Mutating a minibinder against a Nocardia pyrophosphatase

Target, a Nocardia pyrophosphatase or possibly one domain of it: MGWAALTAELDAVSQRYAQHHGIQRTPEWFAMKIAEEAGELVQQFLAATGQGRSRGKSPAELSDSVDDEIADVICHALLLAHQRGTDIQTVIDRKWLRRTEPQ

Starting binder, 94 residues: SSENLRRLIELALELVRSPERDLGKIAEIDDVAEKLSPEEQKAVVDIALDELAKKRPRFAAALRQIVNHKHRAGKFDADSVVTLLNIIQFVIHN

Folding the sequences together gives this model.
């Protein structure tokens, strides 16, 4: 599944979830969700590597929690890109992969 | 206790009102927050959100929605306090 198709599915889920919980998905909300999820990723990473509180989770559960937070960061970043009308593949191609298209 | 709540409020306001990162203060925030209930922890973050609202009201409104939802889901803890206060400090001063 490509980025656009995945993001469309994510947006539908996020919109339904926000409606159910009375959340206004403003541009600021998307930016702040990314920040929150990134902070949670760091916290779960510290716990999983023995540098933070485990909070009663087993090593396997801690590992799964890191993966969950990775997914949360990626999904919210894709949602922000979607709200901005960003073609994220084109930006990645240009910025990270340094692909230039013939004019 | 009321002393721990008062202390956390003081630490939180000192943190978010300063543009400089104080790692000692962050460590103390973590320690004191662990001694408080999720409701008390949220109340401290709500007070810090009032500071953000003075400068960036739309960001404060967005974070308040995140805070309220996290609390309703039973997921608010001391790590939430640290994460959210750091975000608030960053947004106030950048």
């Amino acid at each position: 599944m490509g980025w656009a198709a995945l993001t469309a599915e994510l947006d539908a889920v996020s919109q339904r979830y926000a409606q159910h919980h009375g959340i206004q998905r403003t541009p600021e909300w998307f930016a702040m969700k990314i920040a929150e999820e990134a902070g949670e990723l760091v916290q779960q990473f510290l716990a999983a590597t023995g540098q933070g509180r485990s909070r009663g989770k087993s090593p396997a559960e801690l590992s799964d929690s890191v993966d969950d937070e990775i997914a949360d960061v990626i999904c919210h970043a894709l949602l922000l890109a979607h709200q901005r009308g960003t073609d994220i593949q084109t930006v990645i191609d240009r910025k990270w992969l340094r692909r230039t298209e013939p004019q | 206790s009321s002393e721990n709540l008062r202390r956390l409020i003081e630490l939180a306001l000192e943190l978010v009102r300063s543009p400089e990162r104080d790692l000692g203060k962050i460590a103390e925030i973590d320690d004191v927050a662990e001694k408080l209930s999720p409701e008390e922890q949220k109340a401290v973050v709500d007070i810090a959100l009032d500071e953000l609202a003075k400068k960036r009201p739309r960001f404060a409104a967005a974070l308040r929605q995140i805070v309220n939802h996290k609390h309703r889901a039973g997921k608010f803890d001391a790590d939430s306090v640290v994460t959210l206060l750091n975000i608030i400090q960053f947004v106030i001063h950048n």

The target's site is mostly helical. It offers nonpolar surface at Trp29, Met32, Ala35 and Gly39, set among the acidic Glu28, Glu36 and Glu40. Tyr17 and His21 lie toward one end, and Gln43 and the loop residues Arg53 and Arg55 toward the other. The binder covers the site with helices 4 and 5, while helix 2 reaches the arginines.

All structures here are computed, and each mutation's effect is inferred from the predicted interface rather than measured. Each round mutates the incumbent, meaning the best design so far.

1. The binder carrying I66N is predicted to bind far more weakly than the incumbent. Ile66, on helix 4, rests against the target's Trp29, Met32, Lys33 and Glu36. Asparagine hydrogen-bonds to Trp29 and Glu36 but loses Met32 and Lys33. Polar groups are costly to pull out of water, and the new bonds apparently cannot replace the nonpolar contact.

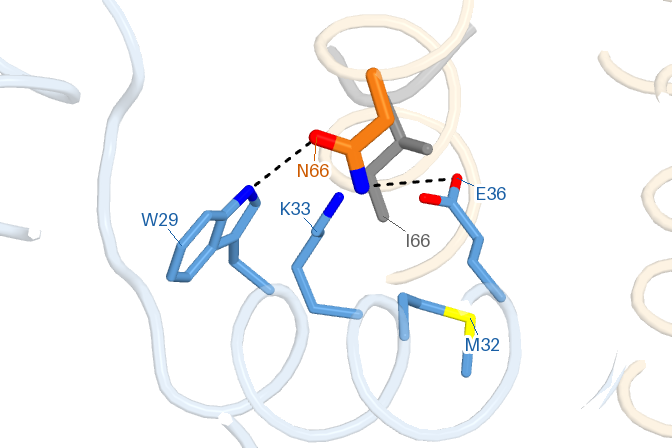
I66N beside the target's Trp29, Met32, Lys33 and Glu36, with the old side chain gray, the new one orange and target residues blue. In every panel, a dashed line is a polar contact in that particular model; the text follows the consensus of the predictions, so the two can differ.

2. In the modelled complex, the E34D variant binds about as favorably as the incumbent. Glu34, on helix 2, forms salt bridges with the target's Arg53 and Arg55, and the shorter aspartate keeps both. Long, flexible arginines can probably accommodate either acid. Glu34 stays.

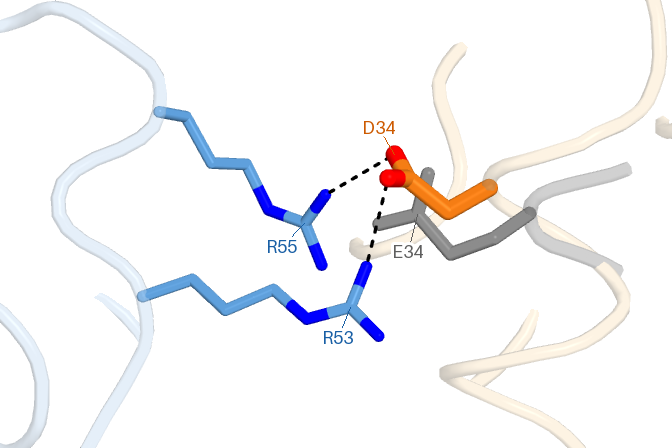
E34D with the target's Arg53 and Arg55.

3. The L84Y variant's predicted affinity rises above the incumbent's. Leu84, on helix 5, has no consistent contact with the target, whereas tyrosine reaches the target's Glu36, lying against it and donating a hydrogen bond. The binder's Lys70 loses its salt bridge to that glutamate, but the exchange seems worthwhile. This variant becomes the incumbent.

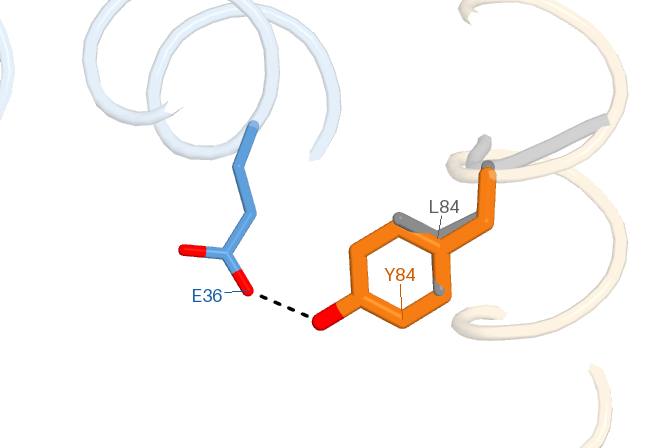
L84Y with the target's Glu36.

4. With E34D, now tried alongside Tyr84, the binder likely ranks level with the incumbent. Aspartate again preserves the salt bridges to the target's Arg53 and Arg55, suggesting that side-chain length matters little between these acids. Glu34 is retained.

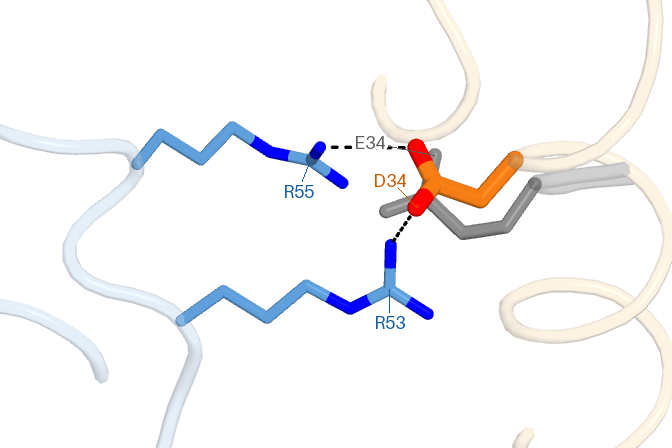
E34D in the Tyr84 design, with the target's Arg53 and Arg55.

5. With I66V included, the binder is expected to underperform the incumbent. Valine is nonpolar but one carbon shorter than isoleucine. It still touches the target's Lys33 and Glu36 while falling short of Trp29 and Met32. Together with round 1, this suggests that position 66 needs both hydrophobicity and reach, so Ile66 stays.

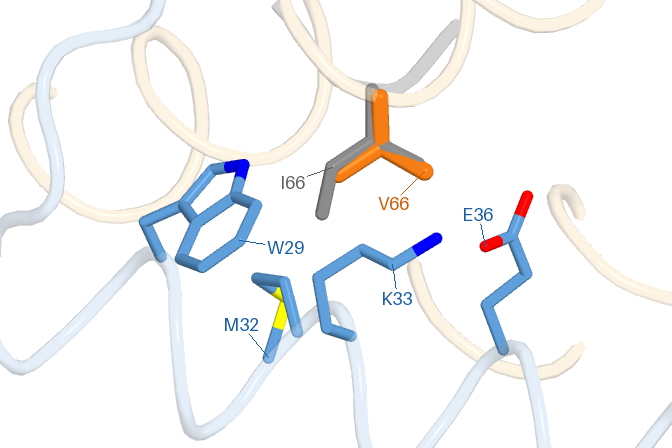
I66V with the target's Trp29, Met32, Lys33 and Glu36.

6. Taken on its own, F59H appears neutral for predicted binding. Phe59, on helix 4, lies against the target's Glu28 and Met32, and histidine meets the same pair. A smaller, more polar ring seems able to do the job, but offers no gain and is not kept.

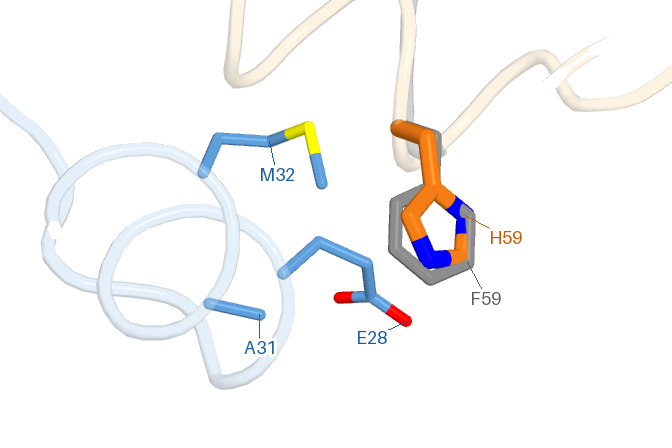
F59H with the target's Glu28, Ala31 and Met32.

7. The binder carrying L63Y falls far below the incumbent in predicted binding. Leucine and tyrosine at this helix 4 position both touch the target's Met32, so the contacts do not explain the drop. The bulkier ring may crowd the interface or disturb the binder's own core. Leu63 stays.

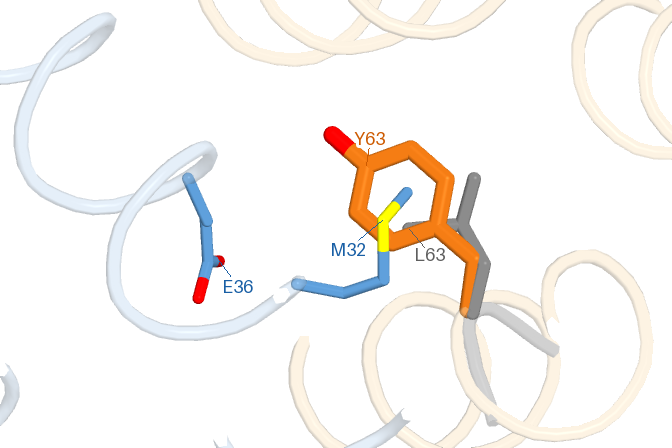
L63Y with the target's Met32 and Glu36.

8. Modelled with the target, the D30N variant binds about as well as the incumbent. Asp30, on helix 2, forms a salt bridge with the target's Arg53. Neutral asparagine instead hydrogen-bonds to Arg53 and Arg55, perhaps compensating for the lost charge. Elsewhere, the binder's Glu34 settles against Arg55, and its Thr83 and Ile87 against the target's Glu36. These extra contacts bring no net gain, and Asp30 remains.

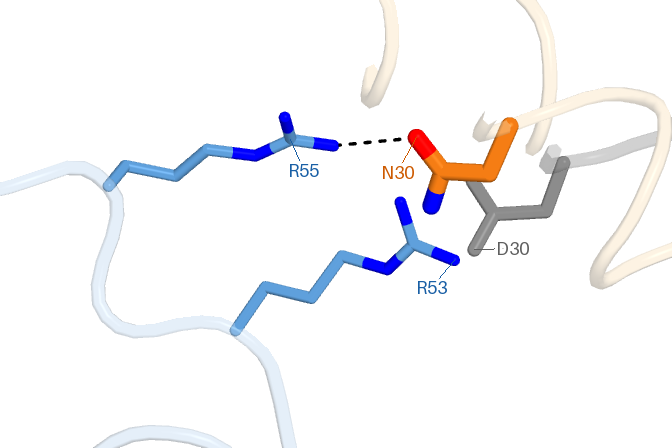
D30N with the target's Arg53 and Arg55.

9. The T83V variant's affinity probably exceeds the incumbent's. Thr83, on helix 5, hydrogen-bonds to the target's Gln43. Valine, similar in shape but with a methyl replacing the hydroxyl, gives up that bond and nestles against Gly39 and Gln43. Glycine leaves an open patch on a helix, which a small nonpolar group plausibly covers better. Val83 joins Tyr84 in the incumbent.

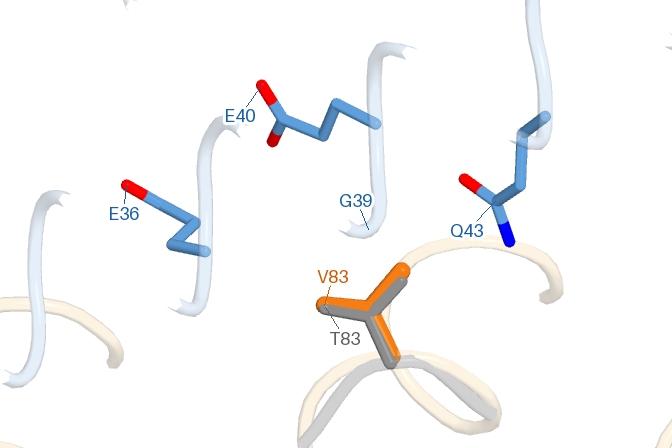
T83V with the target's Glu36, Gly39, Glu40 and Gln43.

10. With D79Y, the binder likely ranks below the incumbent. Asp79, on helix 5, forms salt bridges with the target's Arg53 and Arg55, and its backbone hydrogen-bonds to Gln43. Tyrosine keeps the backbone bond and adds hydrogen bonds to Arg55 and the Arg53 backbone, while the binder's Asp31 pairs with Arg53. Even so, these apparently fail to replace the charge at 79, and the mutation is dropped.

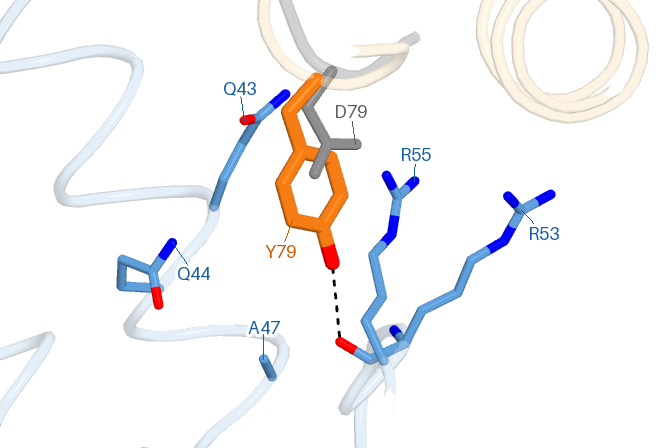
D79Y with the target's Gln43, Arg53 and Arg55.

11. When it includes R58I, the binder is expected to trail the incumbent. Arg58, on helix 4, lies along the target's Glu28 and forms a salt bridge with it. Isoleucine still touches Glu28 but cannot pair with its charge, the likely cause of the loss. A new contact between the binder's Val83 and the target's Glu36 does not make up for it, and Arg58 stays.

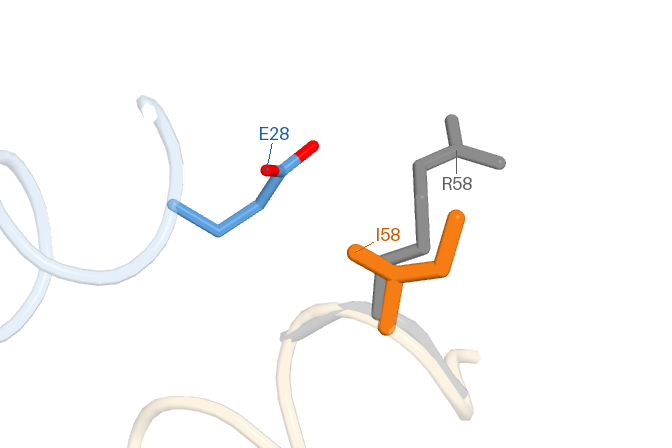
R58I with the target's Glu28.

12. By itself, D79L appears to weaken predicted binding. Leucine touches the target's Gln43 and Arg55 but loses the salt bridges and the backbone hydrogen bond. The binder's Asp31 again pairs with Arg53, without rescuing the design. Nonpolar contact seems a poor substitute for an acid beside these arginines, so Asp79 is retained.

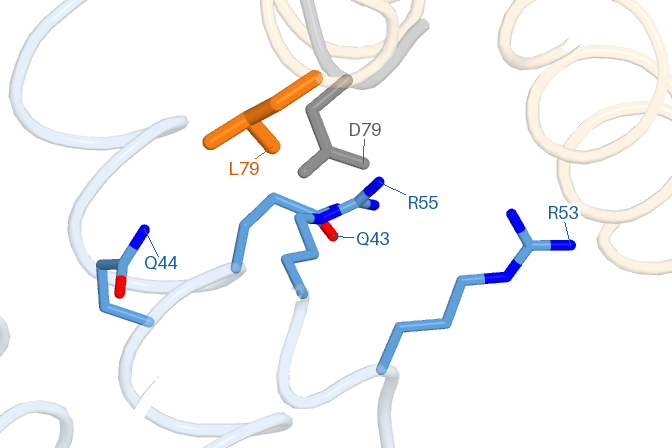
D79L with the target's Gln43, Arg53 and Arg55.

13. The binder carrying F59Y is predicted to match the incumbent. Tyrosine meets the target's Glu28 and Met32, as phenylalanine and histidine do, and its hydroxyl finds no new partner on the target. The position seems indifferent among these rings, and Phe59 stays.

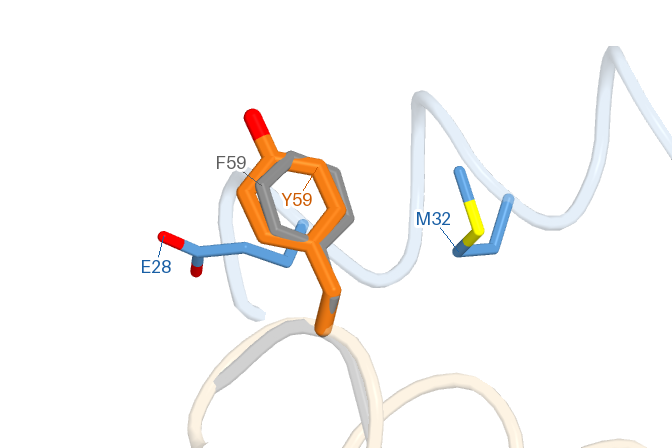
F59Y with the target's Glu28 and Met32.

14. In the computed complex, the A62S variant binds less favorably than the incumbent. Ala62, on helix 4, sits against the target's Glu28 and Trp29. Serine keeps both contacts and adds hydrogen bonds to Thr26 and the Trp29 backbone, so the contacts alone do not explain the decline. Burying a hydroxyl may cost more than those bonds return, and serine favors helices less than alanine does. Ala62 stays.

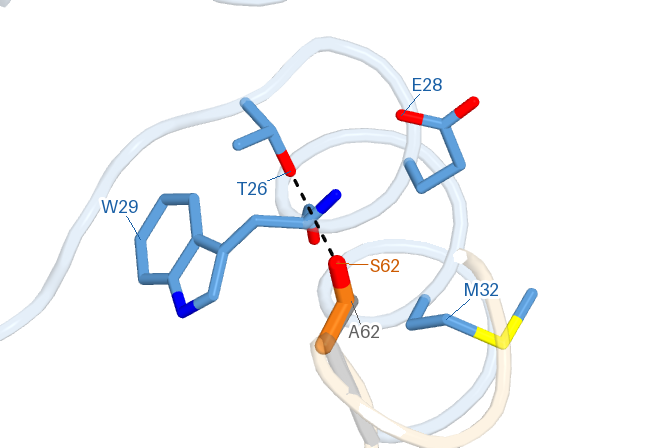
A62S with the target's Thr26, Glu28, Trp29 and Met32.

15. The D79H variant's predicted affinity sinks below the incumbent's. Histidine hydrogen-bonds to the target's Gln43 and touches Arg55, and the binder's Asp31 once more pairs with Arg53. Like tyrosine and leucine, however, histidine forms no salt bridge to the arginines. That shared loss points to negative charge as the important feature, and Asp79 remains.

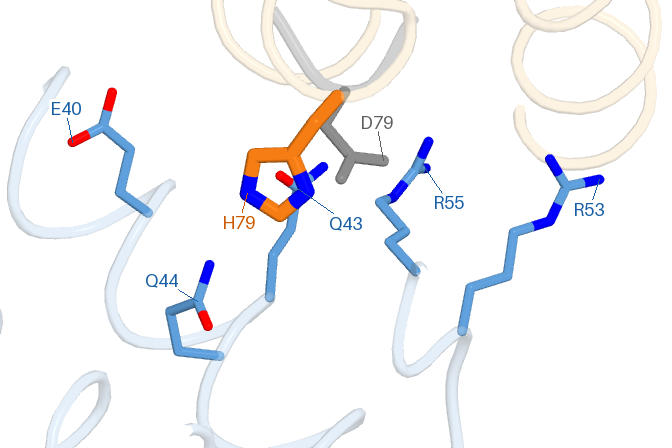
D79H with the target's Gln43, Arg53 and Arg55.

16. With H69D, the binder likely ranks above the incumbent. His69, on helix 4, hydrogen-bonds to the target's Tyr17 and touches His21. Aspartate keeps a bond to Tyr17 and contacts the target's Ile23 instead of His21. Neighboring binder residues adjust too: Gln65 meets Ile23, Arg72 hydrogen-bonds to Tyr17, and Lys70 regains its salt bridge with Glu36. The benefit may come from this wider rearrangement as much as from the aspartate itself. The mutation is kept.

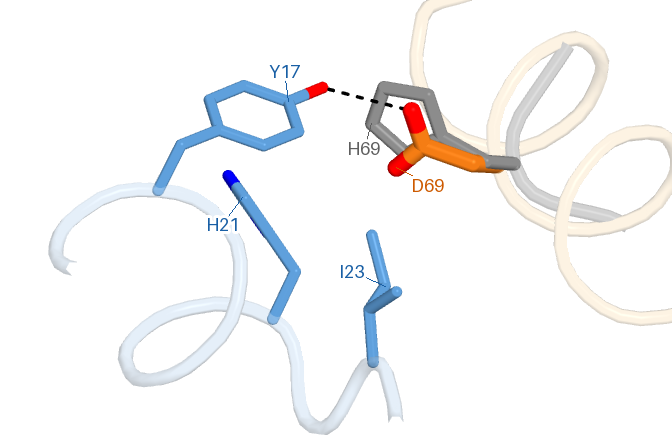
H69D with the target's Tyr17, His21 and Ile23.

The best design combines L84Y, T83V and H69D. It is predicted to bind far better than the starting binder, and its interface is modelled with confidence.

Final binder: SSENLRRLIELALELVRSPERDLGKIAEIDDVAEKLSPEEQKAVVDIALDELAKKRPRFAAALRQIVNDKHRAGKFDADSVVVYLNIIQFVIHN

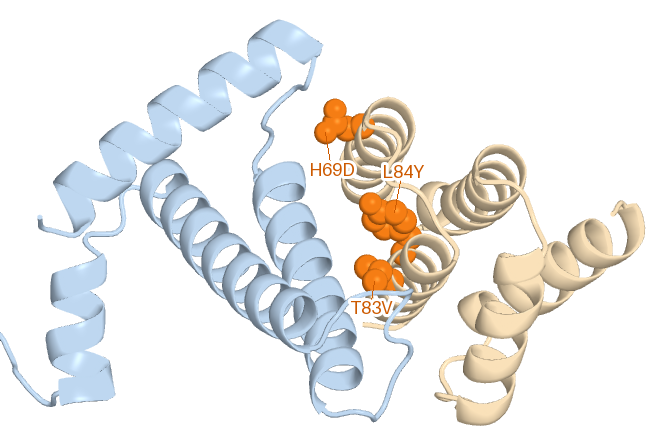
The whole final complex, with the target pale blue, the binder pale orange and the side chains that differ from the start as orange spheres.

What does this target want from a binder? At the center, the predictions favor closely fitted nonpolar side chains: Ile66 reaching the target's Trp29 and Met32, Ala62 beside Trp29, and Val83 over Gly39. The binder's Ile87 and Val91 extend this surface but go untested. Leucine is strongly preferred to tyrosine at 63, although it makes no consistent target contact in the final model.

Around that center, the predictions favor complementary charges and hydrogen bonds: Arg58 for the target's Glu28, Asp79 for its arginine loop, Tyr84 for Glu36, and Asp69, supported by Arg72, for Tyr17. The binder's Lys70, also untested, pairs with Glu36 and Glu40. There is latitude at 59 for other aromatic rings, at 34 for either acid and at 30 for asparagine.

The models argue against shortening Ile66, putting polar groups at 62 or 66, adding a bulky ring at 63, and removing the charge at 58 or 79. At this site, an added hydrogen bond does not by itself mean better predicted binding.